# Editing a nanobody against a bacterial nucleotidyl transferase domain

The target was a bacterial polymerase nucleotidyl transferase domain-containing protein: MSVSQIKTKIKKQELFLKSEFRVKKIGVFGSYSRNEQKKRSDIDILVEFSEEPGLFKFLALEEFLSQILNAKVDLVMKSALKPHIGKMILKEVNYI

The starting binder was a nanobody: EVQLVESGGGLVQAGGSLRLSCVASGITLDGKWMAWYRQPPGNERDWVATIGKNIILYADSVKGRFTVSRDNAKNTLYLQMNSLEPEDTATYYCWDFKNEIWGQGTLVTVSS

Co-folded model of the target and the binder:
């Protein structure tokens, strides 16, 4: 699955993600963003919320994305990024 | 081929109850993200409730009155509707997020 296909699938869920999970911005980073993904590579997703969820709802969103993308999703909140690593991720993130 | 077939709609008086069914074929519902939507006459389709693997979410307008459940053995999604009000009048649809499939809908009419 290409980064373009990932973006398309998530884009189709934009209204649901905004209304139900308060997603403000969402993007792909990591190996998929660099076109270095391998067979069965995890999909790294960066998310920013207008209203941050509790842990249970955050994990539910991760599982939802895994299901629609048919792959393991590693969901990372922008607000949880450490400064050094966060700068690298924000440089490469491909927002939807 | 994935198909969703809703049933159980009908005419009911305000304060009454109905249970809607959505029978799935071509997929197994266990663990799948599914939703109920409704379209009131002459209006846009509104979200009602969503069931995921470990979570159920309800619109504020139906919270406490409607209950979503899933019977994996019958491959069926349910919407139990209690304390029905005239504003609940709509065609009700089930929705499969992954396959992007709607059912054909079932009409619920709530009379005063």
């Amino acid at each position: 699955m290409s980064v373009s296909q990932i973006k398309t699938k998530i884009k189709k869920q934009e209204l649901f993600l905004k209304s139900e999970f308060r997603v403000k911005k969402i993007g792909v980073f990591g190996s998929y963003s660099r076109n270095e993904q391998k067979k069965r590579s995890d999909i790294d997703i960066l998310v920013e919320f207008s209203e941050e969820p509790g842990l249970f709802k955050f994990l539910a969103l991760e599982e939802f994305l895994s299901q629609i993308l048919n792959a393991k999703v590693d969901l990372v909140m922008k607000s949880a990024l450490k400064p050094h690593i966060g700068k690298m991720i924000l440089k490469e993130v491909n927002y939807i | 081929e994935v198909q969703l077939v809703e049933s159980g709609g009908g005419l009911v008086q305000a304060g009454g109850s109905l249970r809607l069914s959505c029978v799935a074929s071509g997929i197994t519902l266990d663990g799948k993200w599914m939703a109920w939507y409704r379209q009131p006459p002459g209006n846009e389709r509104d979200w009602v409730a969503t069931i995921g693997k470990n979570i159920i979410l309800y619109a504020d307008s139906v919270k406490g009155r409607f209950t979503v459940s899933r019977d994996n053995a019958k491959n069926t999604l349910y919407l139990q509707m209690n304390s029905l009000e005239p504003e609940d009048t709509a065609t009700y649809y089930c929705w499969d997020f992954k396959n992007e499939i709607w059912g054909q809908g079932t009409l619920v009419t709530v009379s005063s």

The site was a mostly helical face of the target, where Phe16, Phe21, Ala60 and Phe64 offered a hydrophobic surface among polar residues such as Lys12, Glu20, Glu63 and Gln67. All three of the nanobody's CDR loops reached it. Residues are numbered sequentially along each chain, without an antibody numbering scheme.

Every structure and binding effect here was computed rather than measured, and any could be mistaken. Each trial edited the best design so far, called the template, and was compared with it.

## The CDR2 and CDR3 contacts

The first trial changed the binder's asparagine 54, which rested against the target's Phe56, to aspartate. With this edit, predicted binding held steady. The similarly shaped Asp54 kept that contact, so the added charge seemed to matter little. The template kept its asparagine.

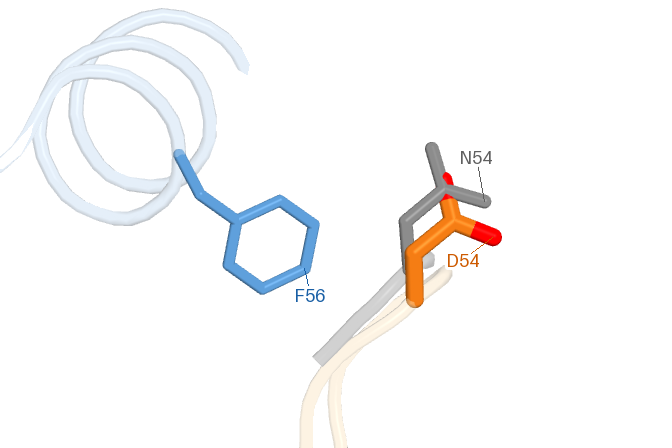
Asparagine 54 to aspartate beside Phe56, with the old side chain gray, the new one orange and target residues blue. Here and below, any dashes link polar atoms that lie close in one sampled model; the discussion ignores those that don't recur across predictions.

In CDR3, glutamate 100 lay against the target's Lys12 and formed a salt bridge with it. The next trial modeled glutamate 100 to proline, which appeared to impair binding and was dropped. The variant had no reliable pose. Proline restricts the backbone and lacks an amide hydrogen, either of which may have disturbed the loop.

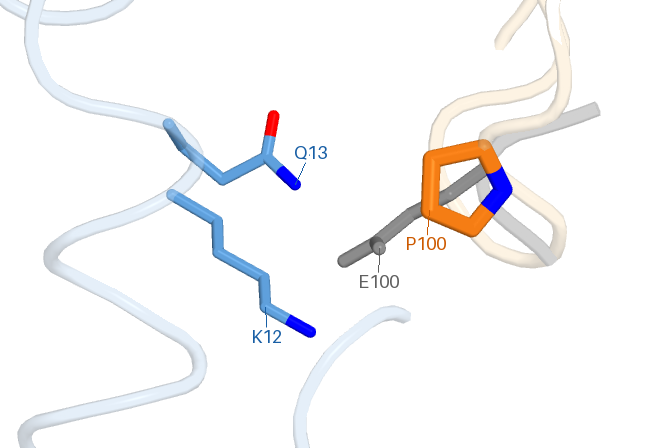
Glutamate 100 to proline, near the target's Lys12 and Gln13.

Another edit at that salt bridge was glutamate 100 to serine. This variant was predicted to bind about as well as the template, which stayed unchanged. Ser100 made no consistent contact with the target, suggesting that the bridge had been worth little. Exposed charge pairs often gain barely enough to repay the water they displace.

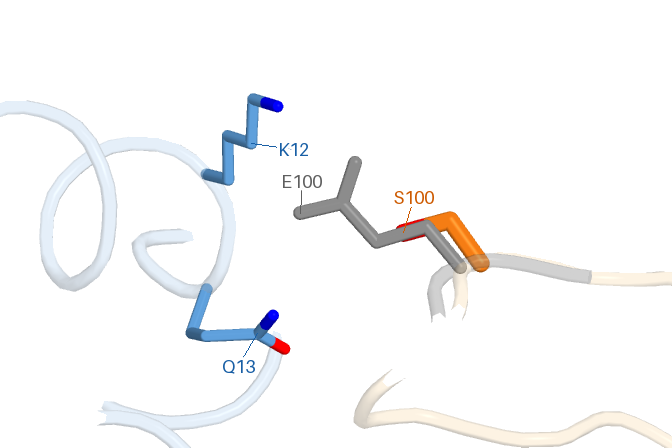
Glutamate 100 to serine, with the target's Lys12 and Gln13.

Back in CDR2, isoleucine 55, which touched the target's Phe56 and Ala60, was changed to serine. Computed binding after this edit was weaker, so isoleucine stayed. No dependable pose emerged, but a small polar side chain would probably have covered those hydrophobic neighbors poorly.

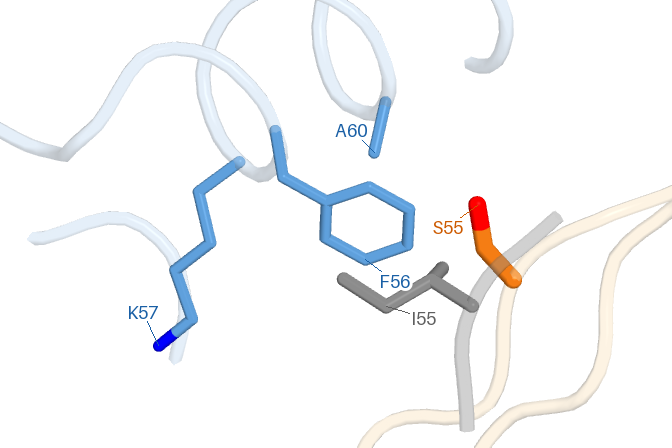
Isoleucine 55 to serine, near the target's Phe56, Lys57 and Ala60.

The following trial returned to the partner of the target's Lys12, changing glutamate 100 to glutamine. Predicted binding improved, and this design became the template. Gln100 still lay against Lys12, without the salt bridge. Elsewhere, the binder's Phe97 gained a backbone hydrogen bond to the target's Gln13, while the binder's Trp33 stopped packing against the target's Gln67. A neutral side chain with more reach than serine may have let CDR3 settle more favorably.

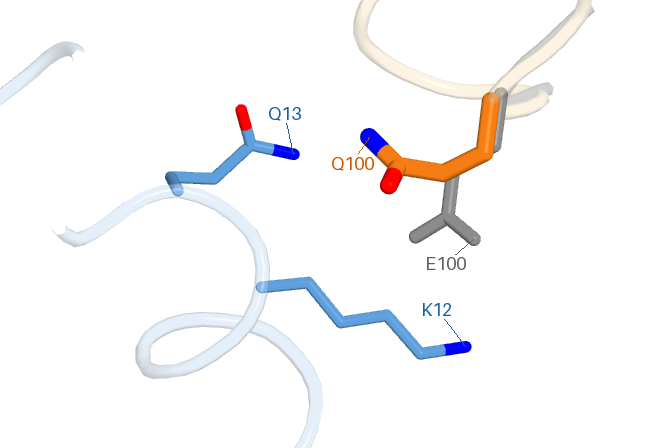
Glutamate 100 to glutamine, beside the target's Lys12 and Gln13.

## Around the target's phenylalanines

The binder's tryptophan 33, in CDR1, sat against the target's Phe16, Phe21, Ala60 and Phe64. It also hydrogen-bonded to the target's Glu63 and made a backbone hydrogen bond to Gln67. Modeling tryptophan 33 to asparagine appeared to impair binding severely, and the edit was discarded. The complex had no trustworthy pose. Asparagine can donate a hydrogen bond, but it presumably left much of the hydrophobic patch uncovered.

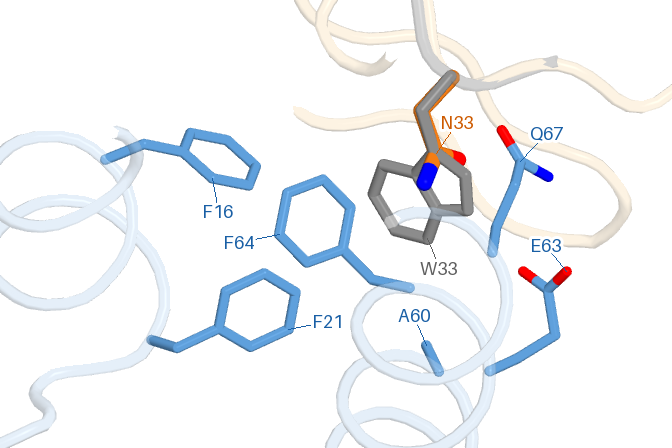
Tryptophan 33 to asparagine, laid onto the template's pose among the target's Phe16, Phe21, Glu63 and Phe64.

Next came isoleucine 55 to tryptophan, at the binder's contact with the target's Phe56 and Ala60. The variant was predicted to bind far worse and was set aside. Its placement was uncertain, though a plausible explanation is that the rigid double ring was too bulky for the space.

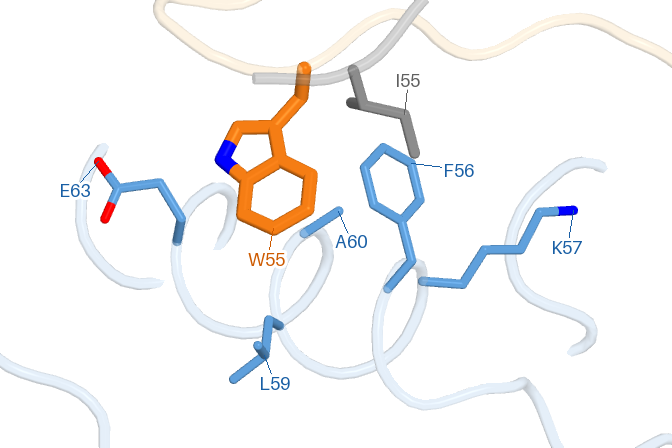
Isoleucine 55 to tryptophan, with the target's Phe56, Leu59, Ala60 and Glu63.

The same contact with Phe56 and Ala60 was then tested with isoleucine 55 to leucine. Modeled binding afterward was essentially the same, and the template kept isoleucine. Leu55 still touched the target's Ala60 but traded Phe56 for Phe21. Together with serine and tryptophan, this suggested that a medium-sized hydrophobic side chain mattered more than its exact branching.

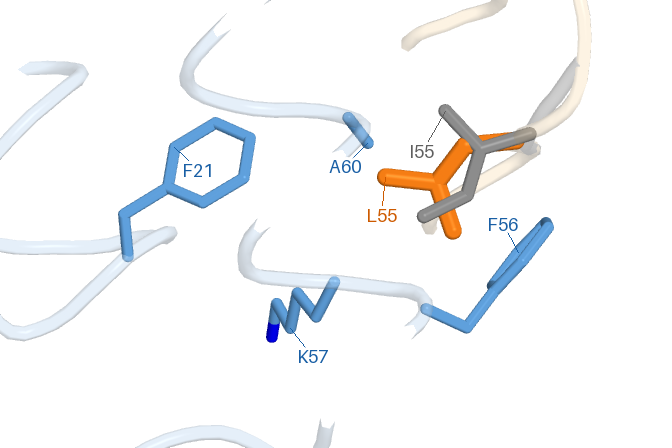
Isoleucine 55 to leucine, among the target's Phe21, Phe56 and Ala60.

The binder's tryptophan 33, still spanning the phenylalanine patch and bonded to the target's Glu63, was next changed to lysine. With this edit, predicted binding weakened sharply, so it went no further. No convincing pose was found. Lysine could in principle pair with Glu63, but a thin, charged chain was probably a poor substitute for a broad ring among phenylalanines.

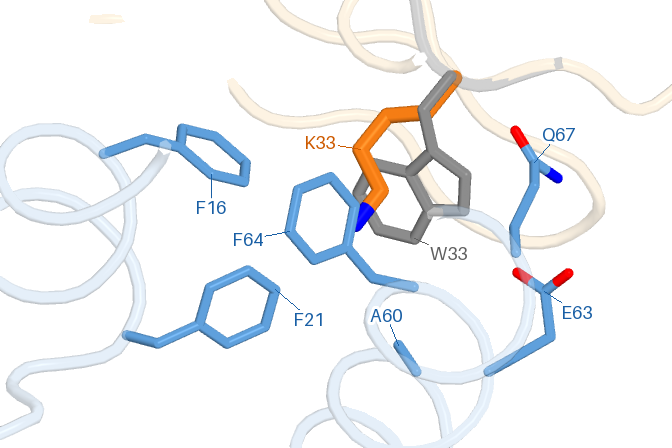
Tryptophan 33 to lysine, laid onto the template's pose near the target's Phe16, Phe21, Glu63 and Phe64.

Tryptophan 33 to tyrosine placed a different aromatic residue at those same contacts. In the model it greatly impaired binding, and tryptophan was retained. Again the pose was unreliable. Aromatic character alone was apparently insufficient, perhaps because tyrosine has a smaller ring and holds its hydrogen-bond donor in a different place.

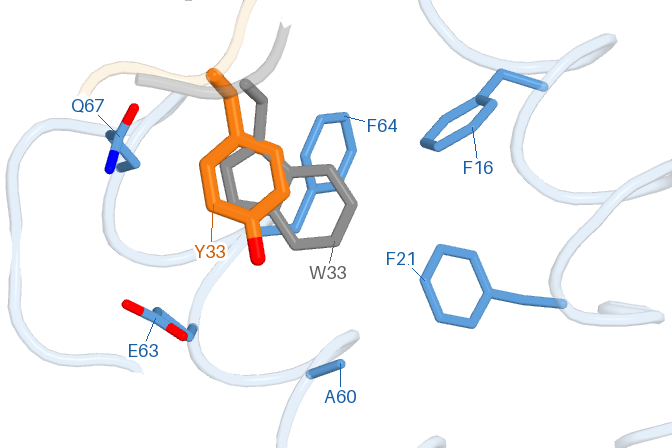
Tryptophan 33 to tyrosine, with the target's Phe16, Phe21, Glu63 and Phe64.

Another trial on that patch changed tryptophan 33 to threonine. This variant was expected to bind the target much worse and was not kept. It could not be placed with confidence. Threonine suits a beta strand, but it was likely too short to reach across the surface tryptophan had covered.

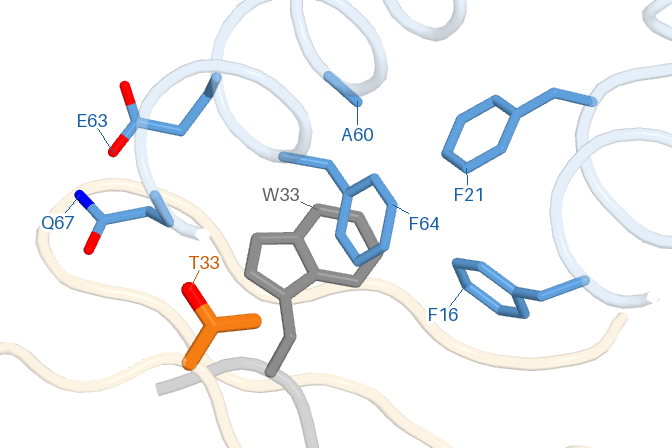
Tryptophan 33 to threonine, near the target's Phe16, Phe21, Ala60 and Phe64.

## Glu63, Gln67 and their neighbors

The binder's lysine 53, in CDR2, touched the target's Glu63 without forming a salt bridge. Predicted binding after changing lysine 53 to arginine was stronger, and the edit entered the template. Arg53 kept the contact and added a salt bridge to Glu63. Since both residues are positive, the gain probably came from geometry: arginine reaches farther, and its flat guanidinium group pairs well with a carboxylate.

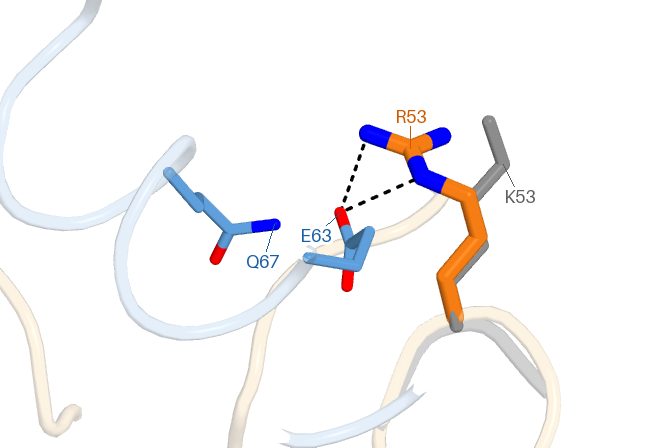
Lysine 53 to arginine, beside the target's Glu63 and Gln67.

In CDR3, lysine 98 by then rested on the target's Ile68. With lysine 98 changed to glutamine, computed binding held level, and the template stayed as it was. Gln98 lay against the target's Gln67 instead and hydrogen-bonded to its backbone. The new bond may simply have offset the lost Ile68 contact.

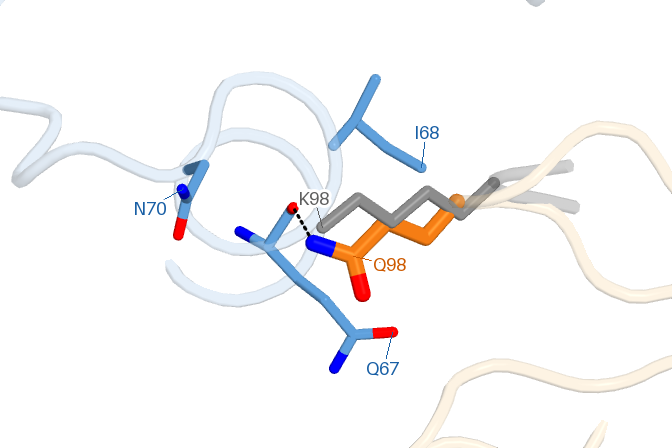
Lysine 98 to glutamine, near the target's Gln67, Ile68 and Asn70.

The next trial modeled tryptophan 33 to arginine, where the binder met the target's phenylalanines, Glu63 and Gln67. It appeared to damage binding badly and was abandoned. No credible pose resulted. Arginine has a flat end and hydrogen-bond donors, but burying its charge against a hydrophobic patch would likely have been costly.

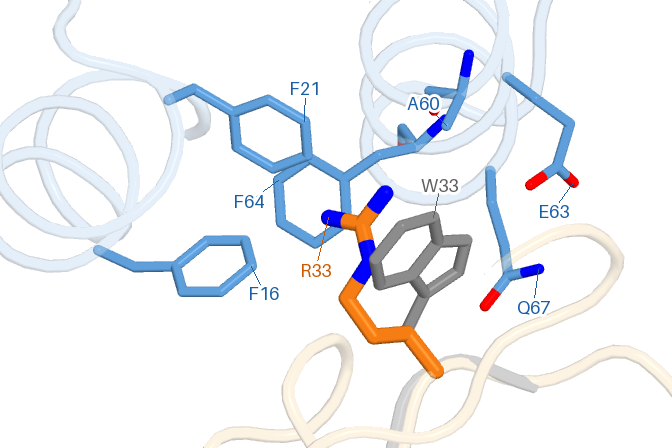
Tryptophan 33 to arginine, laid onto the template's pose with the target's Phe16, Glu63, Phe64 and Gln67.

## The rim of the interface

One trial combined two binder edits, leucine 57 to asparagine and lysine 98 to glutamine. Leu57 had made no consistent target contact, while Lys98 touched the target's Ile68. The double variant was predicted to bind better, and both edits were carried forward.

Asn57 lay against the target's Glu20 and hydrogen-bonded to it. Gln98 bonded to the backbone of the target's Gln67 and touched both Gln67 and Ile68. Meanwhile, the binder's Trp47 lost its contact with Glu20, and its Ile55 no longer touched the target's Ala60. Because Gln98 alone had made little difference, the gain plausibly came from Asn57 or from the pairing, but Asn57 was never tested alone.

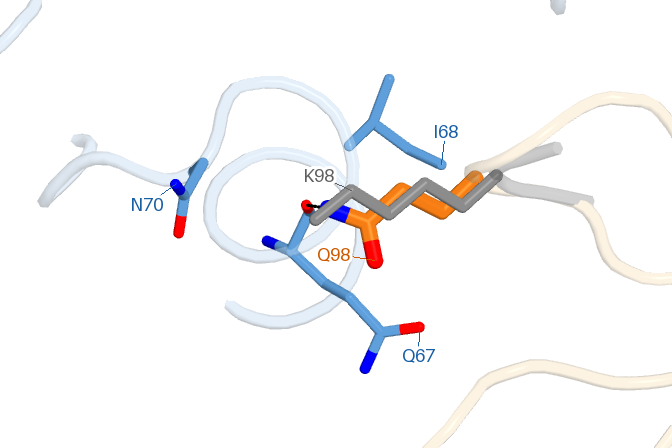
Lysine 98 to glutamine, one of this trial's two edits, beside the target's Gln67, Ile68 and Asn70.

Another pair was asparagine 54 to aspartate and asparagine 99 to leucine. Neither binder residue kept steady contact with the target in this template. Modeled binding after the edits was about the same, and neither was adopted. Asp54 touched the target's Phe56 and the binder's Ile55 picked up the target's Lys57, while Leu99 found no lasting partner. These peripheral contacts seemed to add little.

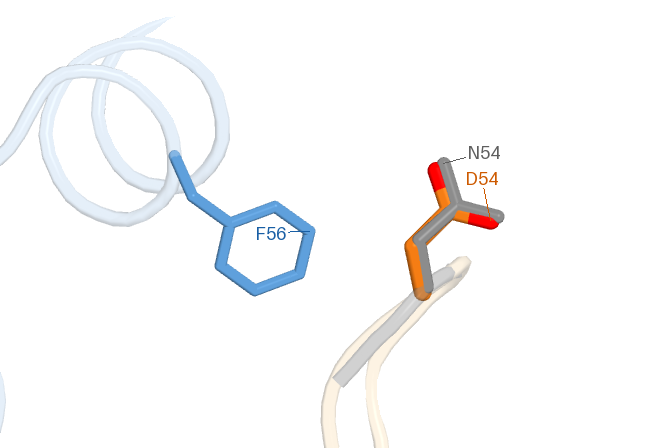
Asparagine 54 to aspartate, one of this trial's two edits, next to the target's Phe56.

In CDR1, threonine 28 had no regular contact with the target. With threonine 28 changed to serine, predicted binding held steady, and the template was left alone. Ser28 also stayed clear of the target, which probably explains why losing a methyl group mattered so little.

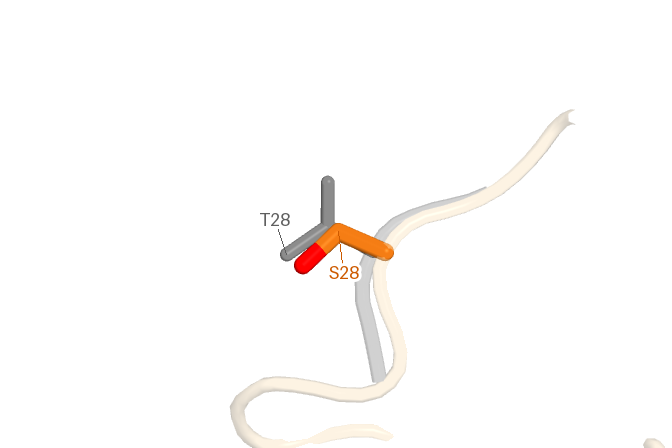
Threonine 28 to serine, with no target residue close enough to draw.

The binder's arginine 53, salt-bridged to the target's Glu63, was then changed to glycine. In the model this impaired binding, so arginine stayed. Gly53 only grazed Glu63. Removing the side chain removed the charge pair and may also have loosened the loop, consistent with arginine's earlier advantage over lysine.

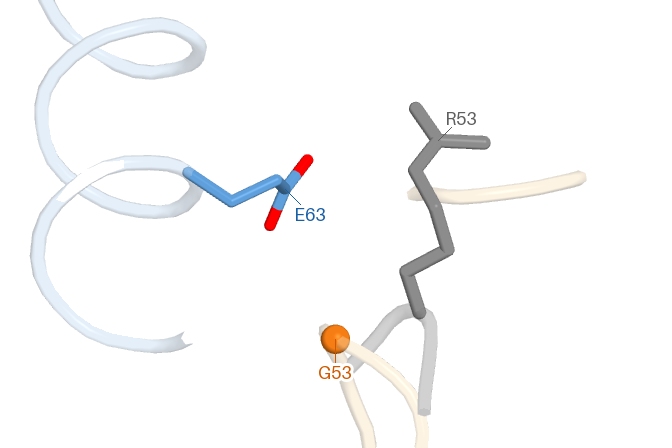
Arginine 53 to glycine, opposite the target's Glu63.

## The whole interface

The best design overall was this one: EVQLVESGGGLVQAGGSLRLSCVASGITLDGKWMAWYRQPPGNERDWVATIGRNIINYADSVKGRFTVSRDNAKNTLYLQMNSLEPEDTATYYCWDFQNQIWGQGTLVTVSS

It carried lysine 53 to arginine, leucine 57 to asparagine, lysine 98 to glutamine and glutamate 100 to glutamine. It was predicted to bind far better than the starting nanobody, with a confidently modeled interface.

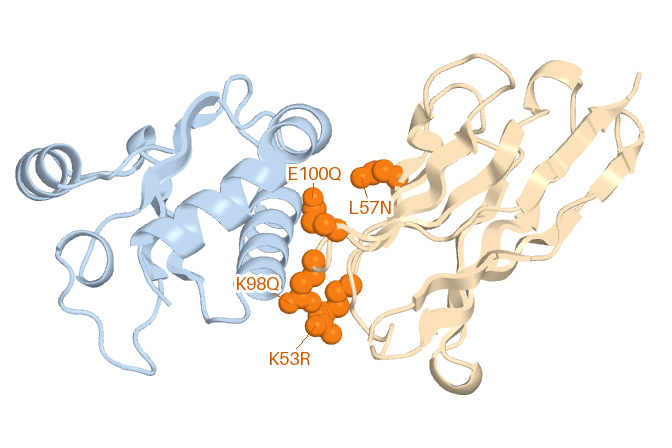
The final complex, with the target pale blue, the binder pale orange and side chains that differ from the start as orange spheres.

Above all, the predictions favored tryptophan at binder position 33, covering the target's Phe16, Phe21, Ala60 and Phe64 while hydrogen-bonding to Glu63. Every replacement tried, even tyrosine, fared far worse. The binder's Thr50 and Phe97 also covered that patch, and its Gly31 made a backbone hydrogen bond to the target's Gln67, though these three were never edited.

Around this core, the models preferred arginine at binder position 53 for the target's Glu63, and neutral glutamine at 100 beside the target's Lys12. They also favored Asn57 and Gln98 as a pair, bonding to the target's Glu20 and the backbone of its Gln67. Binder position 55 suited isoleucine or leucine, although it made no steady contact in the final model, while 28, 54 and 99 tolerated the edits tried. The predictions argued against serine or tryptophan at 55, glycine at 53, proline at 100 and, throughout, giving up Trp33.